# Nanobody variants against isochorismatase

Target, isochorismatase: MALTLEQLRADVADILGEDPEEIPVDENLVDYGLDSVRLMSLAAAWRRDHGIEVAFADLAEKPALEAWAPLLGVTG

Starting nanobody, numbered sequentially along the chain: QLQLVESGGGLVQAGGSMRLSCAASRNDGIYHMGWHRQAPGKQRELVAKIRDDEPKYADSVKGRFTISRDNTKNTVYLQMNSLKVEDTAVYYCAALLKENYRTYWGQGTQVTVSS

Here is the predicted structure of the unmutated complex.
Amino acid sequence: MALTLEQLRADVADILGEDPEEIPVDENLVDYGLDSVRLMSLAAAWRRDHGIEVAFADLAEKPALEAWAPLLGVTG
Amino acid sequence: QLQLVESGGGLVQAGGSMRLSCAASRNDGIYHMGWHRQAPGKQRELVAKIRDDEPKYADSVKGRFTISRDNTKNTVYLQMNSLKVEDTAVYYCAALLKENYRTYWGQGTQVTVSS
């Protein structure tokens, strides 16, 4: 199953304890509570549920939804 | 389009107070508004944000700064008390737009805290 932008935002919102409406596409998610533990959990879930292979370091380099979308193969 | 206009910046002595205002061209279509700042040679950082009267603050300003909102005027305020030289920065109003989940920025207002 391909990961959509809406699903990406929802996964991030859930791990951060935020409403999806609060998650911008273009801001650093560390400002919204992202840390290494939460990021590892997201990467593990995406590998498990979507078969996505992405390096933790690549996600951590620029932790924003718009930077992650191409790395995760997000469509639409 | 959303327009954000900051006001209230200027020069203040350390220990002093200052109030920033940000007026938005519309009240509808915004998830939250807030303030960021950029000191010389540093990256822009979040200072405070507010959604539905629920504020959140950076640790460096907790207890000194208060963000508030006047929904009748589409205006967000940042009350800055006990100012320190390290608070010197350009302060930017920001709003997260519902339409596209992007953050829109004001032009910035300079706050200079002198010792």

All structures and outcomes here were computed, not measured, and remain plausible but untested predictions.

## CDR1 and its neighbours around target E21 and E22

The first design, Y31→V + H32→R + D52→G, was predicted to bind more tightly than the start and became the baseline. Binder H32 had hydrogen-bonded to target E22 and Y32; arginine kept both partners and formed salt bridges with target E22 and E27. V31 lay against target E22 as well as E21, and binder K98 gained a salt bridge to E21. Position 52 made no lasting contact either way. Better charge pairing may have helped, but no swap was tested alone.

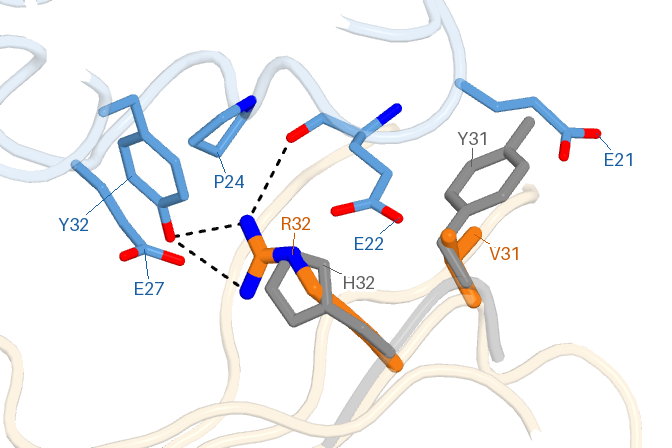
H32→R and Y31→V near target E21, E22, E27 and Y32, with old side chains gray, new ones orange and target residues blue. Dashes in these pictures mark polar contacts in a single prediction; a bond that most other predictions lack is treated as absent in the text.

With K49→V + L96→R + Y101→D, predicted binding was far weaker. V49 lost the lysine's salt bridge to target E22. L96 had rested on target E22 and P24, whereas arginine reached the E21 backbone and brought its charge close to target R9. D101 paired with R9 but gave up the tyrosine's packing and its backbone hydrogen bond to target V25. The new ion pair apparently could not offset these costs.

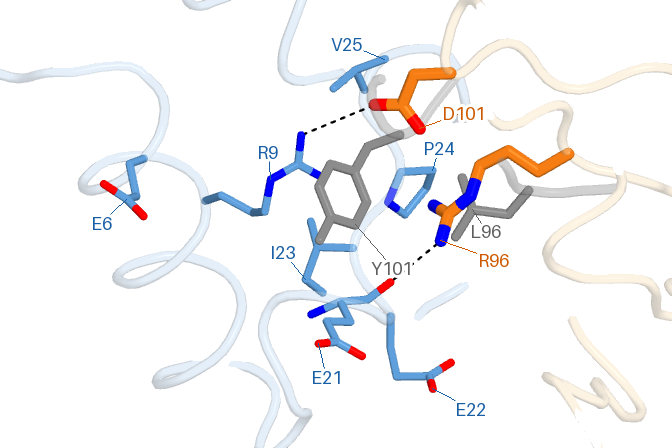
Y101→D and L96→R beside target R9, E21, E22, P24 and V25.

V31→S + K98→R + N100→T was expected to bind more weakly than the baseline. Serine traded the valine's packing on target E21 and E22 for a hydrogen bond to the E21 backbone. R98, though still positive, lost the salt bridge to E21, and binder R32 lost its bridge to E22. Position 100 only grazed target V25, before and after.

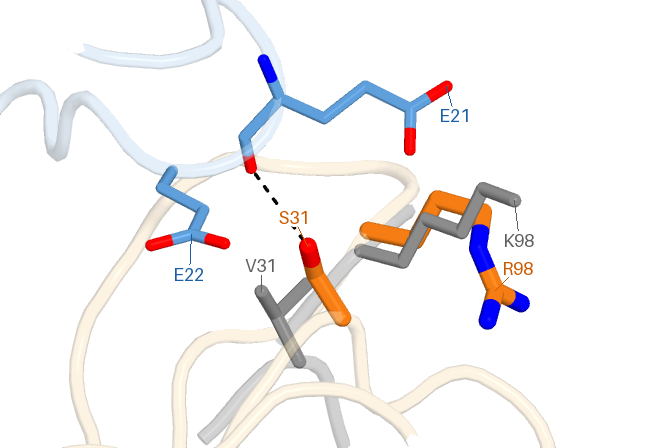
V31→S and K98→R with target E21 and E22.

The pair R32→G + K49→S bound far more weakly in the model. Both long, basic side chains had formed salt bridges with target E22 and leaned on target Y32, and neither small replacement held any steady contact. Binder R51 also lost its bridges to target D19 and E21, suggesting that these neighbours support one another on the acidic surface.

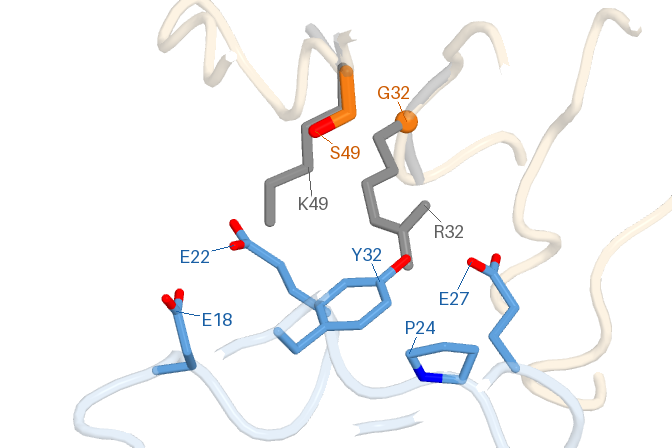
R32→G and K49→S near target E18, E22, E27 and Y32.

For V31→H + K98→R + N100→T, the prediction was weaker binding. H31 touched target E21 and hydrogen-bonded to its backbone but no longer covered E22. R98 again lost the E21 salt bridge, and T100 stayed marginal. Elsewhere, binder L46 left target D31, and binder T103 lost a hydrogen bond to target D26. Since the serine design shared the swaps at 98 and 100, neither setback could be assigned to position 31.

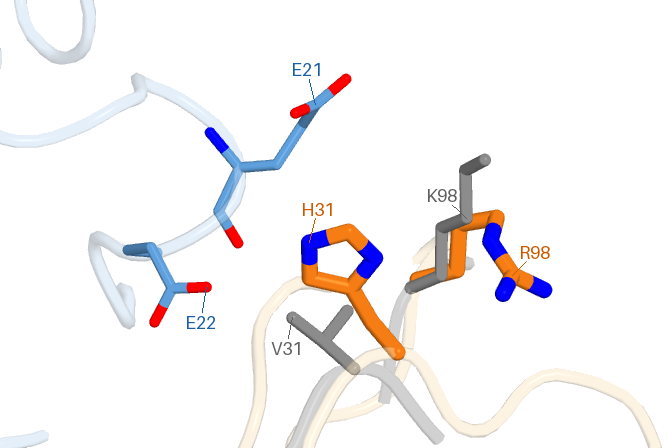
V31→H and K98→R beside target E21 and E22.

## CDR3 and R51 along the target's acidic loop

Y101→W + R102→H was predicted to bind more weakly. Tryptophan preserved the tyrosine's packing against target R9 and E21 and the backbone bond to V25. H102 still lay on target V25 and D26, but a hydrogen bond to D26 replaced the arginine's salt bridges with D26 and E66. The shorter, mostly neutral histidine seemed the likelier cause, although the swaps were not separated.

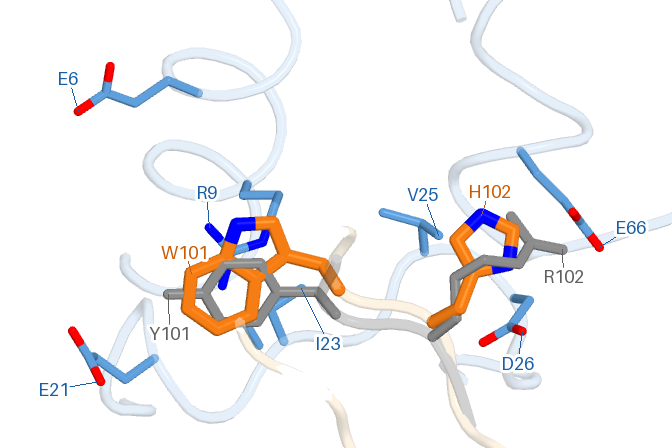
Y101→W and R102→H with target R9, E21, V25, D26 and E66.

Combining R51→Y + L96→V + Y101→W made computed binding far weaker. R51 had formed salt bridges with target D19, E21 and E22; tyrosine touched the same residues and hydrogen-bonded to E21, but offered no countercharge. The shorter V96 reached target P24 but not E22, and binder R32 lost its E22 bridge. W101 kept the old contacts, so the damage probably centred on the acidic cluster.

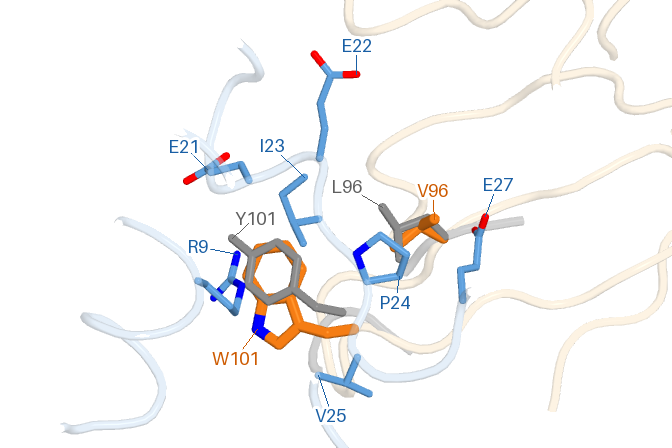
Y101→W and L96→V near target R9, E21, E22, P24 and V25.

The design V31→A + R51→I + Y101→D was expected to bind far more weakly. It could not be placed reliably on the target, so its new contacts were unknown. The swaps trimmed the valine, removed the charge facing target D19, E21 and E22, and put an acid where a ring had lain on E21. Any of these could have contributed.

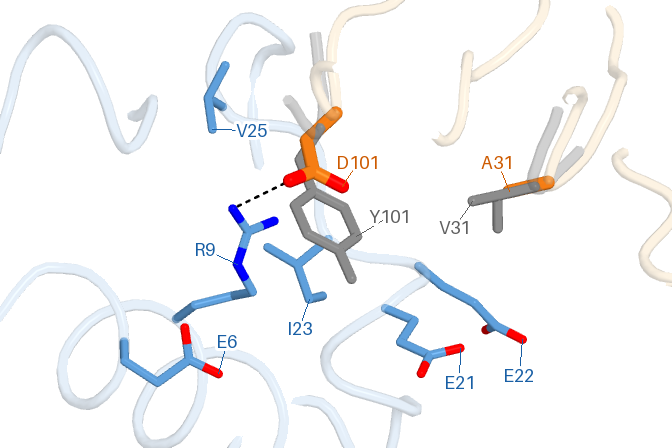
Y101→D and V31→A with target R9, E21, E22 and V25.

## CDR2 opposite target E18 and E22

G52→D + K56→N bound more tightly in the model and was carried forward as the baseline. Position 52, now back to its starting aspartate, still had no steady partner, while N56 gave up the lysine's salt bridge to target E18. The contacts did not explain the gain.

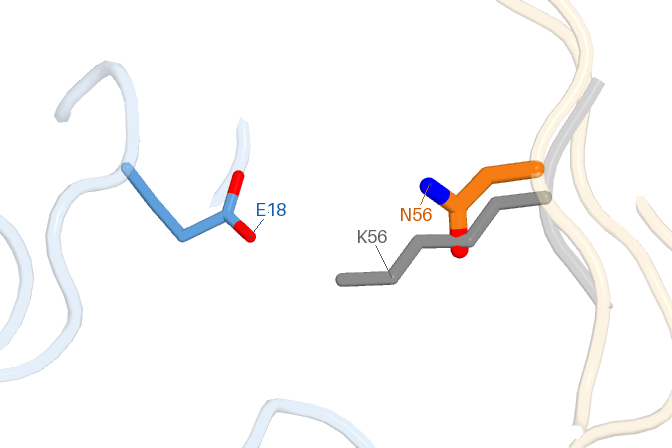
K56→N beside target E18.

With R32→H + K49→R + N56→K, predicted binding was tighter, and these swaps entered the baseline. H32 lacked the arginine's salt bridge to target E22, but hydrogen-bonded to and rested against both target E22 and Y32. Where K49 had paired only with E22, R49 spanned target E18 and E22 and also touched Y32. K56 recovered its E18 bridge, while binder W105 lost contact with target E27. Arginine's broad charged group may suit a site between two carboxylates, though the gain belonged to the swaps together.

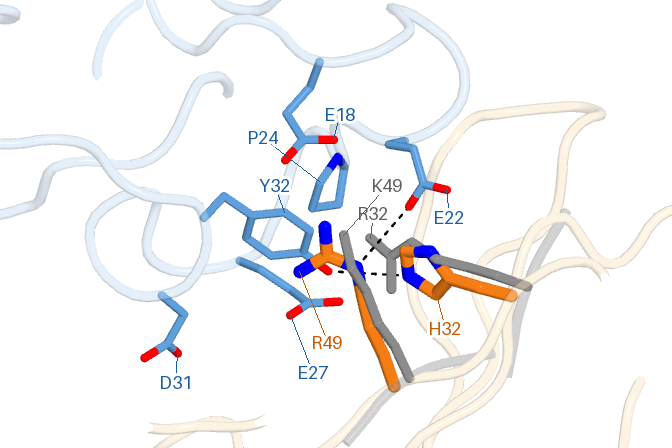
R32→H and K49→R among target E18, E22, E27 and Y32.

R49→K + K98→R + R102→Y was predicted to bind far more weakly than this new baseline. No dependable pose emerged. The old side chains had all made salt bridges: R49 to target E18 and E22, K98 to target E21, and R102 to target D26 and E66. Only the tyrosine removed a charge, but the other swaps changed the shape and reach of theirs.

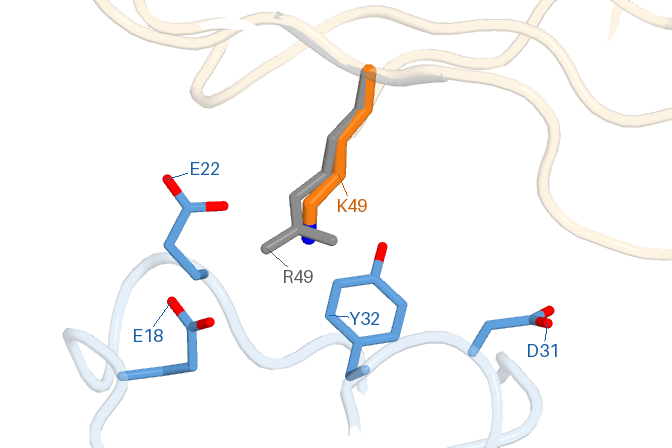
R49→K near target E18, E22, D31 and Y32, with the variant overlaid on the baseline's pose.

## CDR3 and its neighbours from target E21 to D26

For Y101→R + R102→N, modelled binding was far weaker. R101 retained the backbone bond to target V25 and the packing on R9 and E21, but set a positive charge beside R9. N102 only brushed target V25 and D26, and the bridges to D26 and E66 were gone. Repulsion at one position probably compounded lost attraction at the next.

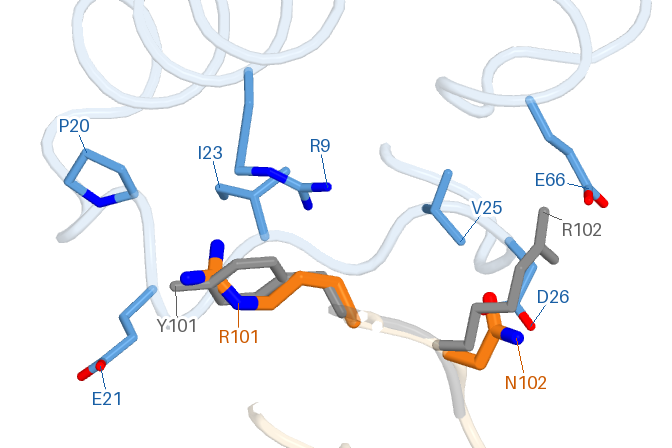
Y101→R and R102→N with target R9, E21, V25, D26 and E66.

The swaps V31→D + L96→N + Y101→W gave a design expected to bind far more weakly. The nanobody shifted on the target: W101 left R9, E21 and V25 for I15, R38 and S41, and N96 skimmed I15 instead of covering E22 and P24. Binder D31 found no stable partner, and binder H32 and R51 lost contacts too. An acid facing target E21 and a polar residue in the leucine's place may have disfavored the original pose.

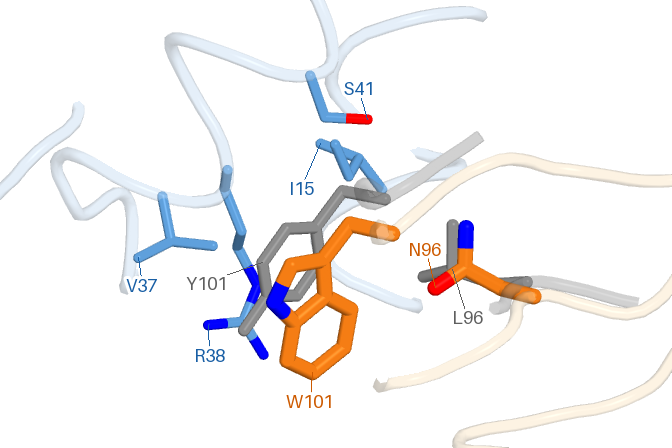
Y101→W and L96→N near target I15, V37, R38 and S41, with the old binder overlaid on the new pose.

R51→Y + Y101→A + R102→H weakened predicted binding. Y51 replaced the arginine's salt bridges with hydrogen bonds to target D19 and E21. A101 kept the backbone bond to target V25 but lost the ring's packing, and H102 stayed on target V25 and D26 without salt bridges. Binder R49 also lost its bridge to target E22. The surviving contacts may have limited the damage, which was less severe than in the earlier Y51 design, although the baselines differed.

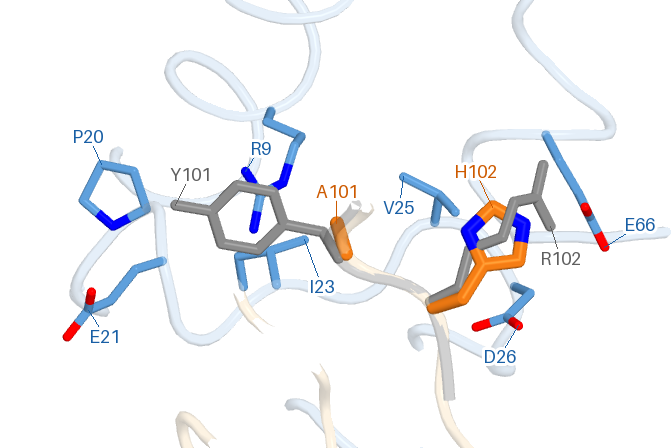
Y101→A and R102→H beside target R9, E21, V25, D26 and E66.

With L96→Y + R102→Y, the nanobody was computed to bind far more weakly, and its placement was too uncertain to read contacts from. A bulky ring may not have fitted where leucine met target E22 and P24, and tyrosine at 102 could not supply the charge that had paired with target D26 and E66.

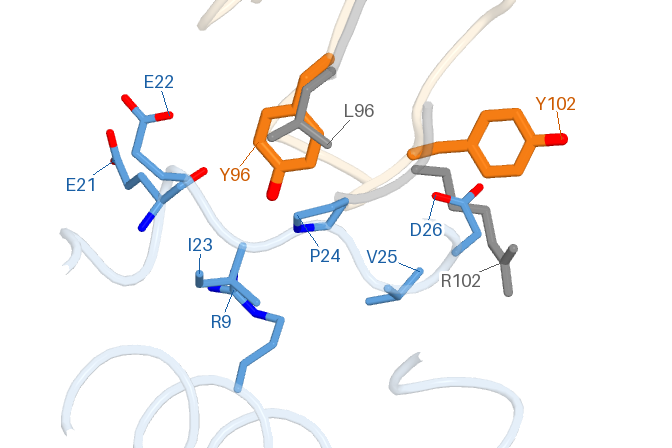
L96→Y and R102→Y near target E22, P24, V25 and D26, with the variant superimposed on the baseline's pose.

## The arginines of CDR2 and CDR3

R49→K + R102→Y was predicted to bind far more weakly, again without a trustworthy pose. This pair therefore did not need K98→R to cause a large drop. Lysine at 49 had been compatible with the interface in earlier baselines, which pointed toward Y102 and the loss of charge opposite target D26 and E66. A contribution from K49 remained possible.

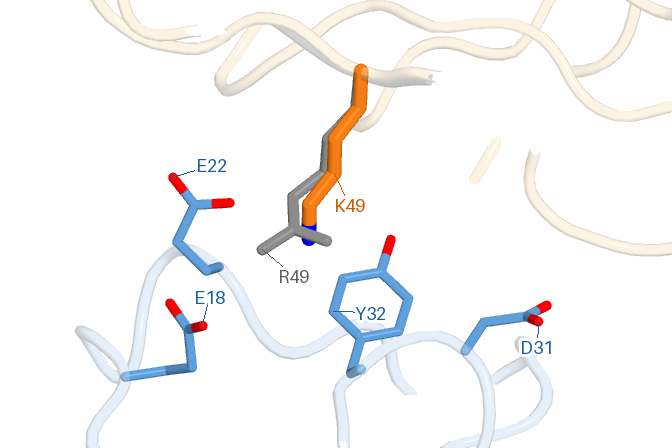
R49→K beside target E18, E22, D31 and Y32, with the variant placed in the baseline's pose.

Expected binding was far weaker for R49→L + L96→Q + R102→Q. The model settled on no clear arrangement, leaving only the old contacts as a guide. The swaps removed positive charges facing target E18 and E22 on one side and D26 and E66 on the other, and put a polar amide where leucine had covered target P24.

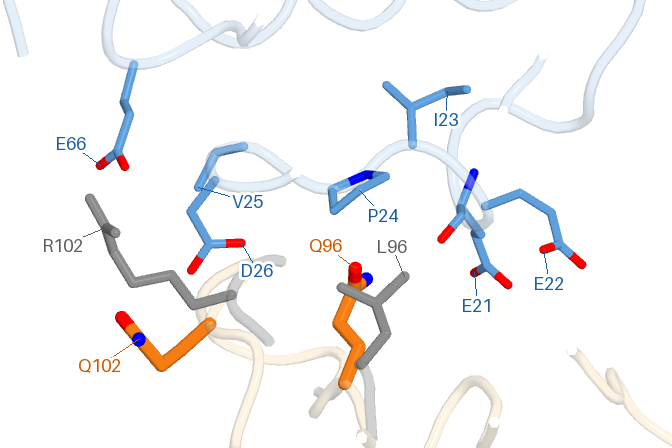
L96→Q and R102→Q near target E22, P24, D26 and E66, with the variant overlaid on the baseline's pose.

R49→G + R51→K + R102→N bound far more weakly in the prediction and gave no reliable complex. Glycine removed the side chain spanning target E18 and E22, and asparagine lacked the length and charge that had served target D26 and E66. Lysine preserved the charge at 51, but whether it could stand in for arginine could not be judged amid those losses.

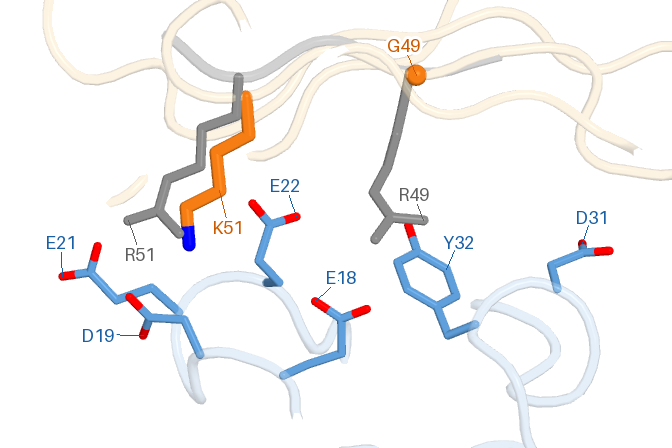
R51→K and R49→G near target E18, D19, E21 and E22, with the variant superimposed on the baseline's pose.

## The whole interface

The best design overall was the baseline produced by R32→H + K49→R + N56→K: QLQLVESGGGLVQAGGSMRLSCAASRNDGIVHMGWHRQAPGKQRELVARIRDDEPKYADSVKGRFTISRDNTKNTVYLQMNSLKVEDTAVYYCAALLKENYRTYWGQGTQVTVSS

Because positions 32, 52 and 56 had returned to their starting residues, it differed from the start only by Y31→V + K49→R. It was predicted to bind far more tightly than the start, with a confidently modelled interface.

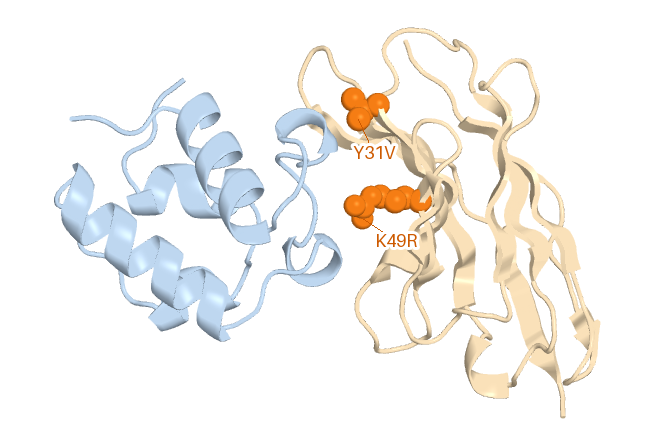
The whole final complex, with the target pale blue, the binder pale orange and side chains that differ from the start as orange spheres.

The predictions favored a binder that met the target's acidic stretch from E18 to E27 with long, positive side chains. Binder R49 paired with target E18 and E22, R51 with D19, E21 and E22, K98 with E21, and R102 with D26 and E66. Every design that replaced R51 or R102 fared worse, though always alongside other swaps. Binder position 32 accepted histidine or arginine against target E22 and Y32, and the K56 salt bridge appeared dispensable.

Between these charges, the favored binder had a compact valine at 31 against target E21, a leucine at 96 over target E22 and P24, and a tyrosine at 101 against target R9 and E21. The backbones of binder Y101 and T103 hydrogen-bonded to target V25 and D26, respectively. The predictions argued against small or neutral replacements for the interface arginines, especially tyrosine at 102, and against shrinking, enlarging or adding polarity to L96. They also disfavored designs with an acid at binder 31 or 101, near target E21, or with arginine at 96 or 101, where even this acidic target presented a positive residue, R9.